Side-chain swaps in a minibinder against a bacterial metallophosphoesterase

The surface covered by the binder, on a bacterial metallophosphoesterase, comprised a helix, the neighbouring strands and their connecting loops. Leucines gave it a hydrophobic patch, bordered by aspartates and a lysine. Nothing was tested in the laboratory; all structures and effects on binding were computed.

Target sequence: MPKTWFVADTHFNHSNIILYESRPFKDKDEMNKELIKRWNETVAPEDIVYHLGDVSFGGRATRDSILPHLNGYKILRLGNHDYRISKPQWLKYFEEVYEDDILLDDLCLSHYPLDEEVHAKLSFTGLIKGNVHGHVHSQIDGLDQTKYKCVSVELTDYRPIDFEIIKAHFGVI

Starting minibinder, 77 residues: MSSLSPEERELQRLLRRLFRRARRSSSSSTADEVDRAYAFFSGRILTIYDILAILESGLLNEEDKAELVAFLKRRRR

At the start, the binder's third helix laid Ile48, Ile51, Leu52 and Leu55 over the patch formed by target Leu103, Leu122, Thr125 and Leu127. Binder Thr47 and Tyr49 met target Asp100 and Asp101, and Lys73 reached the target from the fourth helix. Each design was made from, and compared with, the best one so far, called the template.

Versus the starting template, Lys73→His was predicted to bind far better. The lysine had hydrogen-bonded to the backbone of target Gly126 and rested against Leu127. The histidine bonded to the backbone of both residues and also lay against target Asp105 and Asp106. Binder Ile48 and Leu72 gained contact with target Leu127, while Leu55 lost it. A compact ring with polar nitrogens probably suited this site between loops better than a long, flexible chain. This design became the template.

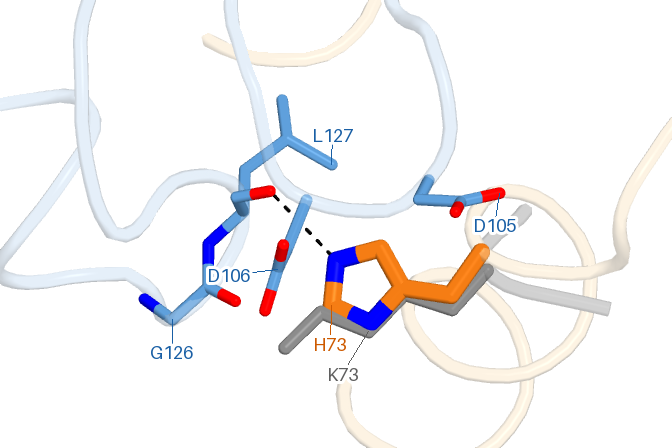
Lys73→His beside target Asp105, Asp106, Gly126 and Leu127, with the old side chain gray, the new one orange and target residues blue. Each close-up shows one of several predicted models, with close polar atoms joined by dashes; only those that persist from model to model count as bonds in the text.

With His73→Glu and Arg75→Tyr swapped in, the binder ended up far weaker in the prediction. No reliable bound arrangement emerged, so the new contacts were unknown. Glutamate beside target Asp105 and Asp106 might have been repelled, and removing Arg75, which had only grazed Asp105, took away a nearby positive charge. The effects of the swaps could not be separated, and neither was kept.

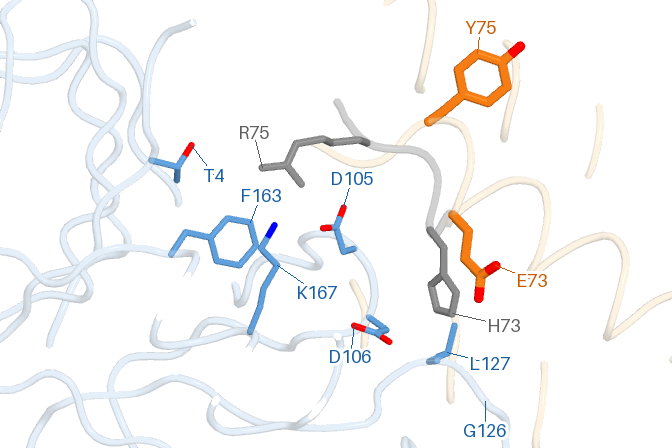
His73→Glu and Arg75→Tyr, with target residues including Asp105, Asp106, Gly126 and Leu127.

The computed effect of Tyr49→Asn with Leu52→Ile was strongly unfavorable for binding. In the template, Tyr49 hydrogen-bonded to target Asp101 and lay against both it and Val118, while Leu52 sat on target Lys121 and Leu122. The variant could not be placed with confidence. Asparagine may have lacked the reach and surface of the ring, and isoleucine, which branches nearer the backbone, may have fitted the target helix poorly. The template was unchanged.

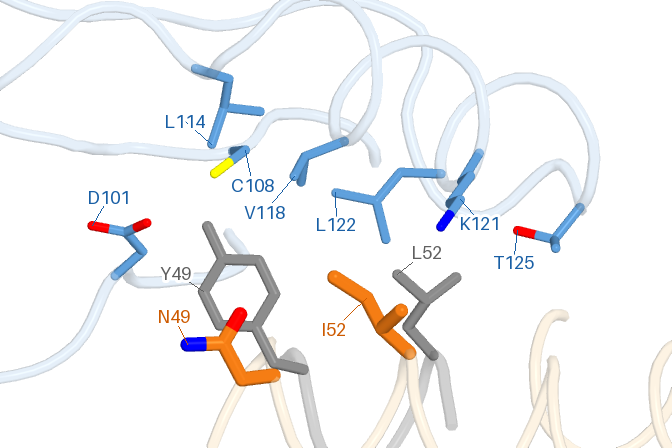
Tyr49→Asn and Leu52→Ile, with target residues including Asp101, Val118, Lys121 and Leu122.

When Leu52→Trp and Arg77→Tyr were present, the binder's modelled hold on the target loosened greatly. Tryptophan kept the leucine's contacts with target Lys121 and Leu122, added Thr125 and hydrogen-bonded to the Lys121 backbone. Binder position 77, previously without a steady partner, formed a main-chain hydrogen bond with target Leu103. However, binder Ile48 and Val69 lost target Leu127, and Tyr49 lost Val118. The added bulk may have disturbed the surrounding hydrophobic fit, although neither swap was tested alone. Both were discarded.

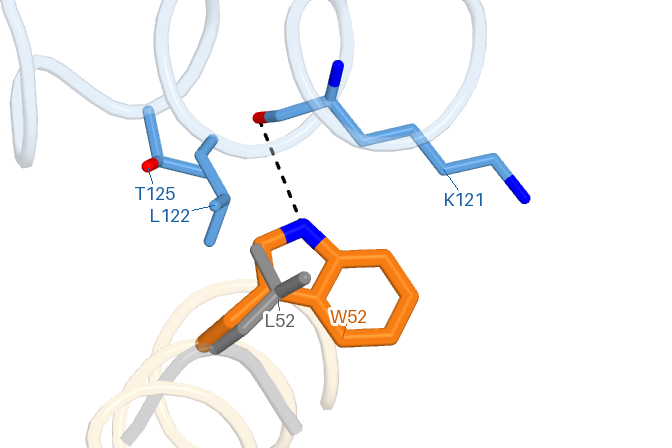
Leu52→Trp beside target Lys121, Leu122 and Thr125.

Against the template, His73→Arg was predicted to lose on binding by a wide margin. Arginine kept the contact with target Asp106 and the bond to the Gly126 backbone, but gave up Asp105 and the bond to the Leu127 backbone. Target Leu127 also exchanged binder Ile48 for Leu55. The pattern resembled that of the original lysine, suggesting that shape and hydrogen-bond geometry mattered more here than positive charge. His73 stayed.

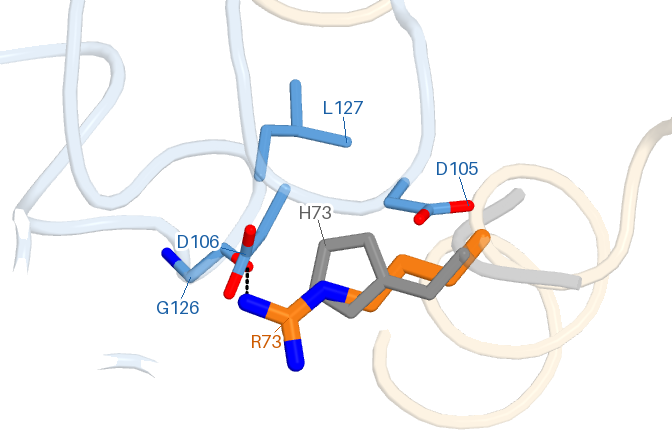
His73→Arg beside target Asp105, Asp106, Gly126 and Leu127.

Compared with the template, the design carrying Tyr49→Glu and Leu52→Val was expected to bind far worse. It yielded no dependable complex. Glutamate would have brought a like charge to target Asp101, the tyrosine's hydrogen-bond partner, and valine would have offered less reach than leucine toward target Lys121 and Leu122. Either could have contributed, and the pair was dropped.

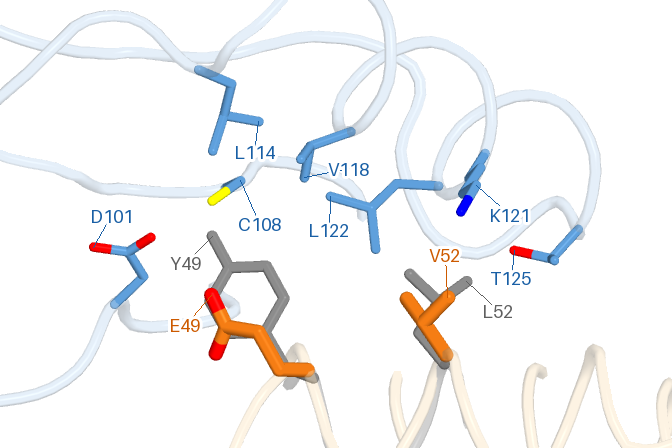
Tyr49→Glu and Leu52→Val, with target residues including Asp101, Val118, Lys121 and Leu122.

Swapping in Ser28→Gly left predicted binding about the same as the template's. This residue lay in a binder loop and had no steady contact with the target as either serine or glycine, which probably explained why losing the side chain mattered so little. The template kept its serine.

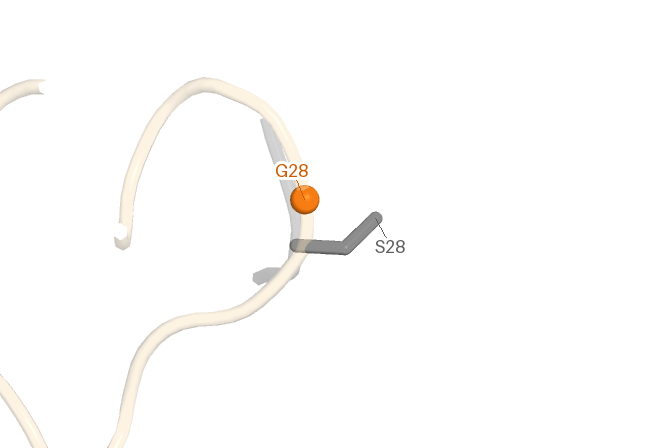
Ser28→Gly, with no target residue close enough to be drawn.

For His73→Ser with Arg75→Ile, the modelled effect on binding was highly unfavorable. Serine only brushed target Asp105 and made none of the histidine's bonds to the Gly126 and Leu127 backbone. Binder Ile75 lacked even the arginine's marginal contact with Asp105, and binder Val69 and Leu72 came away from target Leu127. Serine, though polar, was probably too short to span the site, but the isoleucine's share was unknown. Neither swap was carried forward.

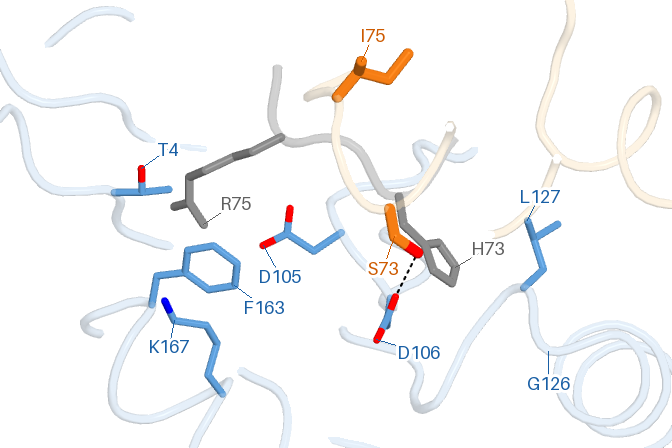
His73→Ser and Arg75→Ile, with target residues including Asp105, Asp106, Gly126 and Leu127.

With His73→Phe in place, the binder's predicted grip slackened sharply, and its position on the target became uncertain. Phenylalanine preserved a flat aromatic ring, but one that was larger and had no nitrogens to bond with the backbone of target Gly126 and Leu127. A ring alone therefore seemed insufficient at this polar site, and the histidine was retained.

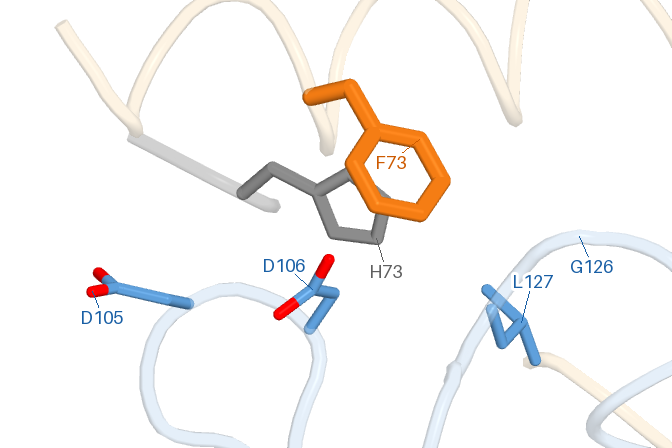
His73→Phe, with target Asp105, Asp106, Gly126 and Leu127.

Set against the template, Ile48→Trp with Leu55→Asp lost heavily on computed binding. Ile48 had nestled among target Leu103, Cys108, Leu122 and Leu127, and Leu55 had leaned on Thr125. No trustworthy placement was found for the variant. Tryptophan may have overfilled the hydrophobic site, while aspartate would have introduced a charge that is costly to shield from water. Their separate effects were unresolved, and the template stood.

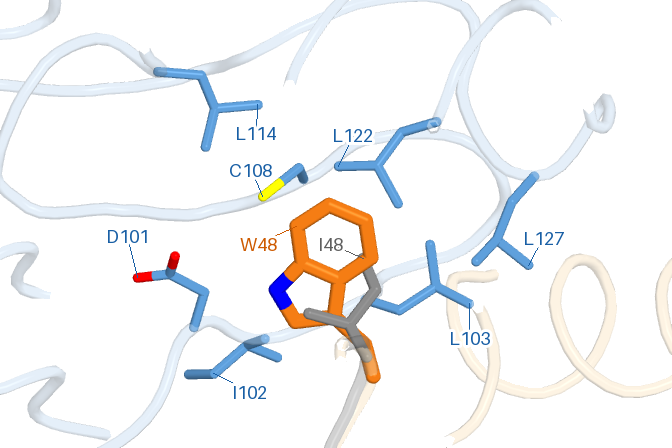
Ile48→Trp, with the variant laid onto the earlier design's pose, among target residues including Leu103, Cys108, Leu122 and Leu127.

Versus the template, Glu56→Asp was predicted to bind worse. The glutamate, on the third helix, had lain against target Lys121, whereas aspartate found no steady partner. Binder Val69 also lost target Leu127. Because the swap preserved the charge and shortened the side chain by one carbon, lost reach was a plausible cause. Glu56 was kept.

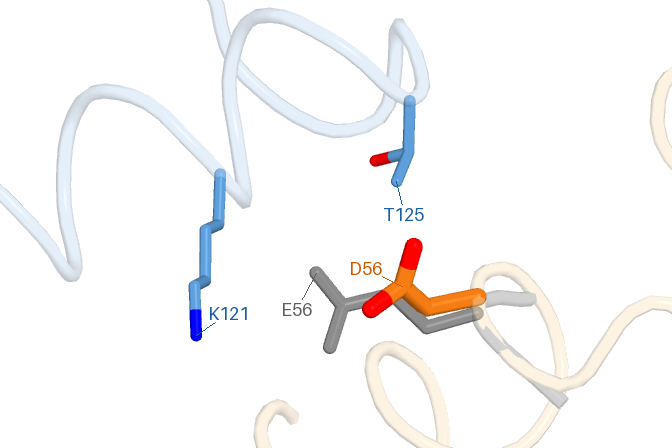
Glu56→Asp, with target Lys121 and Thr125.

Once Thr47→Arg and His73→Arg were swapped in, the modelled binder was much weaker. Arg47 kept the threonine's contact with target Asp100 and added a salt bridge to it. Arg73 formed a salt bridge with target Asp106 and still bonded to the Gly126 backbone, but lacked the histidine's links to Asp105 and Leu127. Binder Tyr49 no longer packed against target Asp101, nor Val69 against Leu127. The new charge pairs apparently did not make up for replacing the histidine, and the design was set aside.

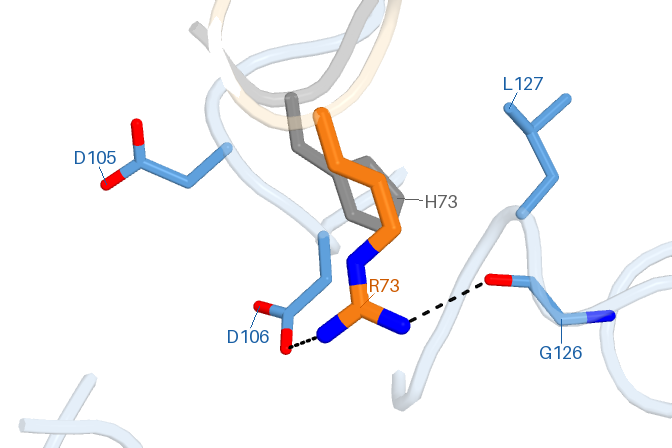
His73→Arg beside target Asp105, Asp106, Gly126 and Leu127.

The predicted effect of Tyr49→Arg with His73→Arg was very unfavorable for binding. Arg49 made a salt bridge with target Asp101 in place of the tyrosine's hydrogen bond and its packing against Asp101 and Val118. Arg73 paired with target Asp106, bonded to the Gly126 backbone and touched Leu127, but lost Asp105 and the Leu127 backbone bond. Binder Ile48 gained target Asp101, while both Ile48 and Ile51 lost Leu127. Since His73→Arg had been very costly alone, the role of Arg49 remained unclear. Neither was adopted.

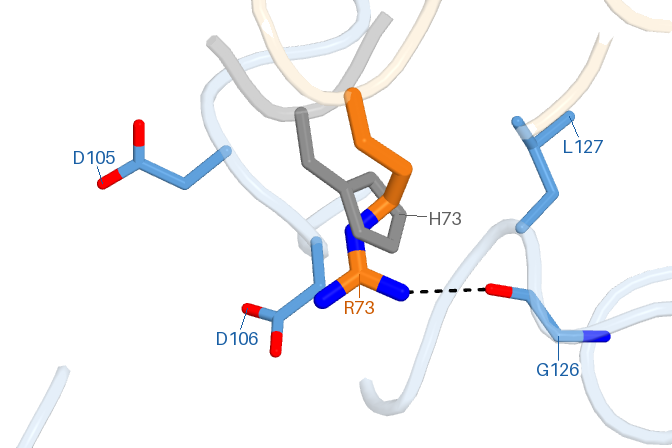
His73→Arg, shown with target Asp105, Asp106, Gly126 and Leu127.

With Ala31→Pro and Leu72→Ala present, the binder's computed hold on the target tightened. Position 31, in the second helix, had no steady target contact before or after. Leu72 had rested on target Leu127, whereas alanine only skimmed Leu103 and Leu127. Binder Leu55 regained target Leu127 as Ile48 lost it, and binder Arg77 settled against target Tyr98. A smaller residue at 72 may have let the binder seat differently, or proline may have stiffened the local backbone, but the contacts did not establish which swap helped. This design became the template.

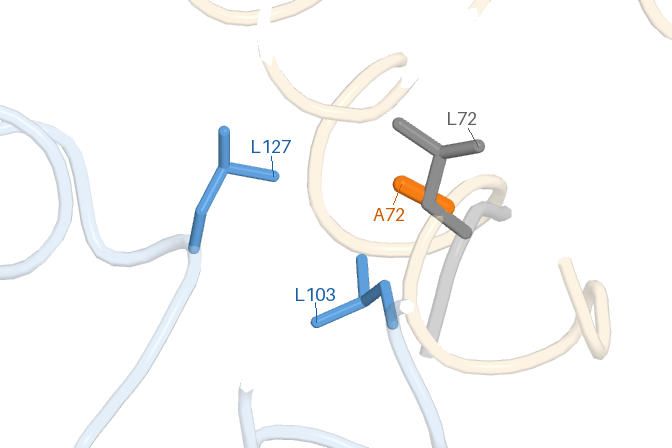
Leu72→Ala beside target Leu103 and Leu127.

Against this new template, Ile51→Val was expected to lose on binding. Valine touched target Leu127 just as isoleucine had, and the only contact lost was between binder Glu56 and target Lys121. Removing a methyl group may have thinned the packing over Leu127, although the contacts at position 51 did not themselves explain the decline. Ile51 remained.

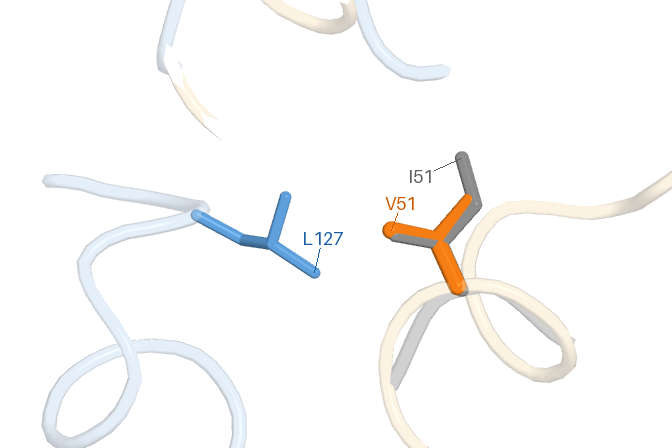
Ile51→Val beside target Leu127.

Relative to the template, Tyr49→Phe with Glu56→Leu was modelled as binding worse. Phenylalanine still lay against target Asp101 and Val118 but, lacking the hydroxyl, made no hydrogen bond to Asp101. Leucine kept the contact with target Lys121 and added Thr125, though it removed a negative charge beside the lysine. Binder Arg76 gained a hydrogen bond to target Tyr98 as Arg77 left that residue. Either the missing hydroxyl or the missing charge could have been responsible, and neither swap was kept.

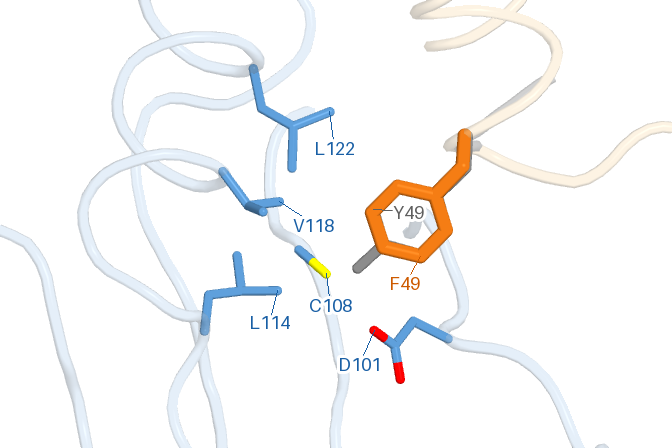
Tyr49→Phe, with target residues including Asp101, Val118 and Leu122.

The best design overall carried Lys73→His, Ala31→Pro and Leu72→Ala. It was predicted to bind far better than the starting binder, and its interface was modelled with confidence.

Final sequence: MSSLSPEERELQRLLRRLFRRARRSSSSSTPDEVDRAYAFFSGRILTIYDILAILESGLLNEEDKAELVAFAHRRRR

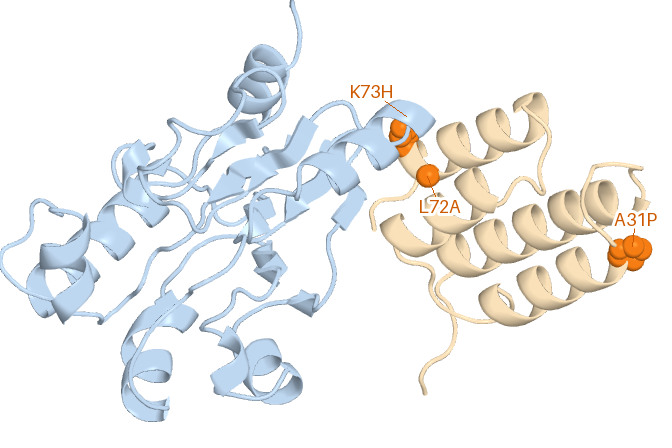
The whole final complex, with the target pale blue, the binder pale orange and the side chains that differ from the start as orange spheres.

Taken together, the predictions favored a binder with medium-sized aliphatic side chains over the target's hydrophobic patch. Binder Ile48 sat among target Leu103, Cys108 and Leu122, Leu52 lay along Lys121, Leu122 and Thr125, and binder Ile51, Leu55 and Val69 covered Leu127. The clearest polar preference was for histidine at binder position 73, which met target Asp105 and Asp106 while bonding to the Gly126 and Leu127 backbone. Glutamate at 56 had the length to reach target Lys121. Tyrosine at 49 supplied both a ring for target Val118 and a hydroxyl for Asp101, although it was never swapped alone. At the margins, binder Thr47 met target Asp100, Arg76 formed a salt bridge with Glu96, and Arg77 rested on Tyr98 with a main-chain bond to Leu103. Binder Pro31 and Ala72 were favored as a pair.

The predictions disfavored every alternative to histidine tried at binder position 73, including arginines that formed salt bridges, as well as shorter side chains at 51 and 56. On the less direct evidence of paired swaps, they also argued against tryptophan at 48 or 52, isoleucine or valine at 52, acidic residues at 49 or 55, and making both 49 and 56 purely hydrophobic.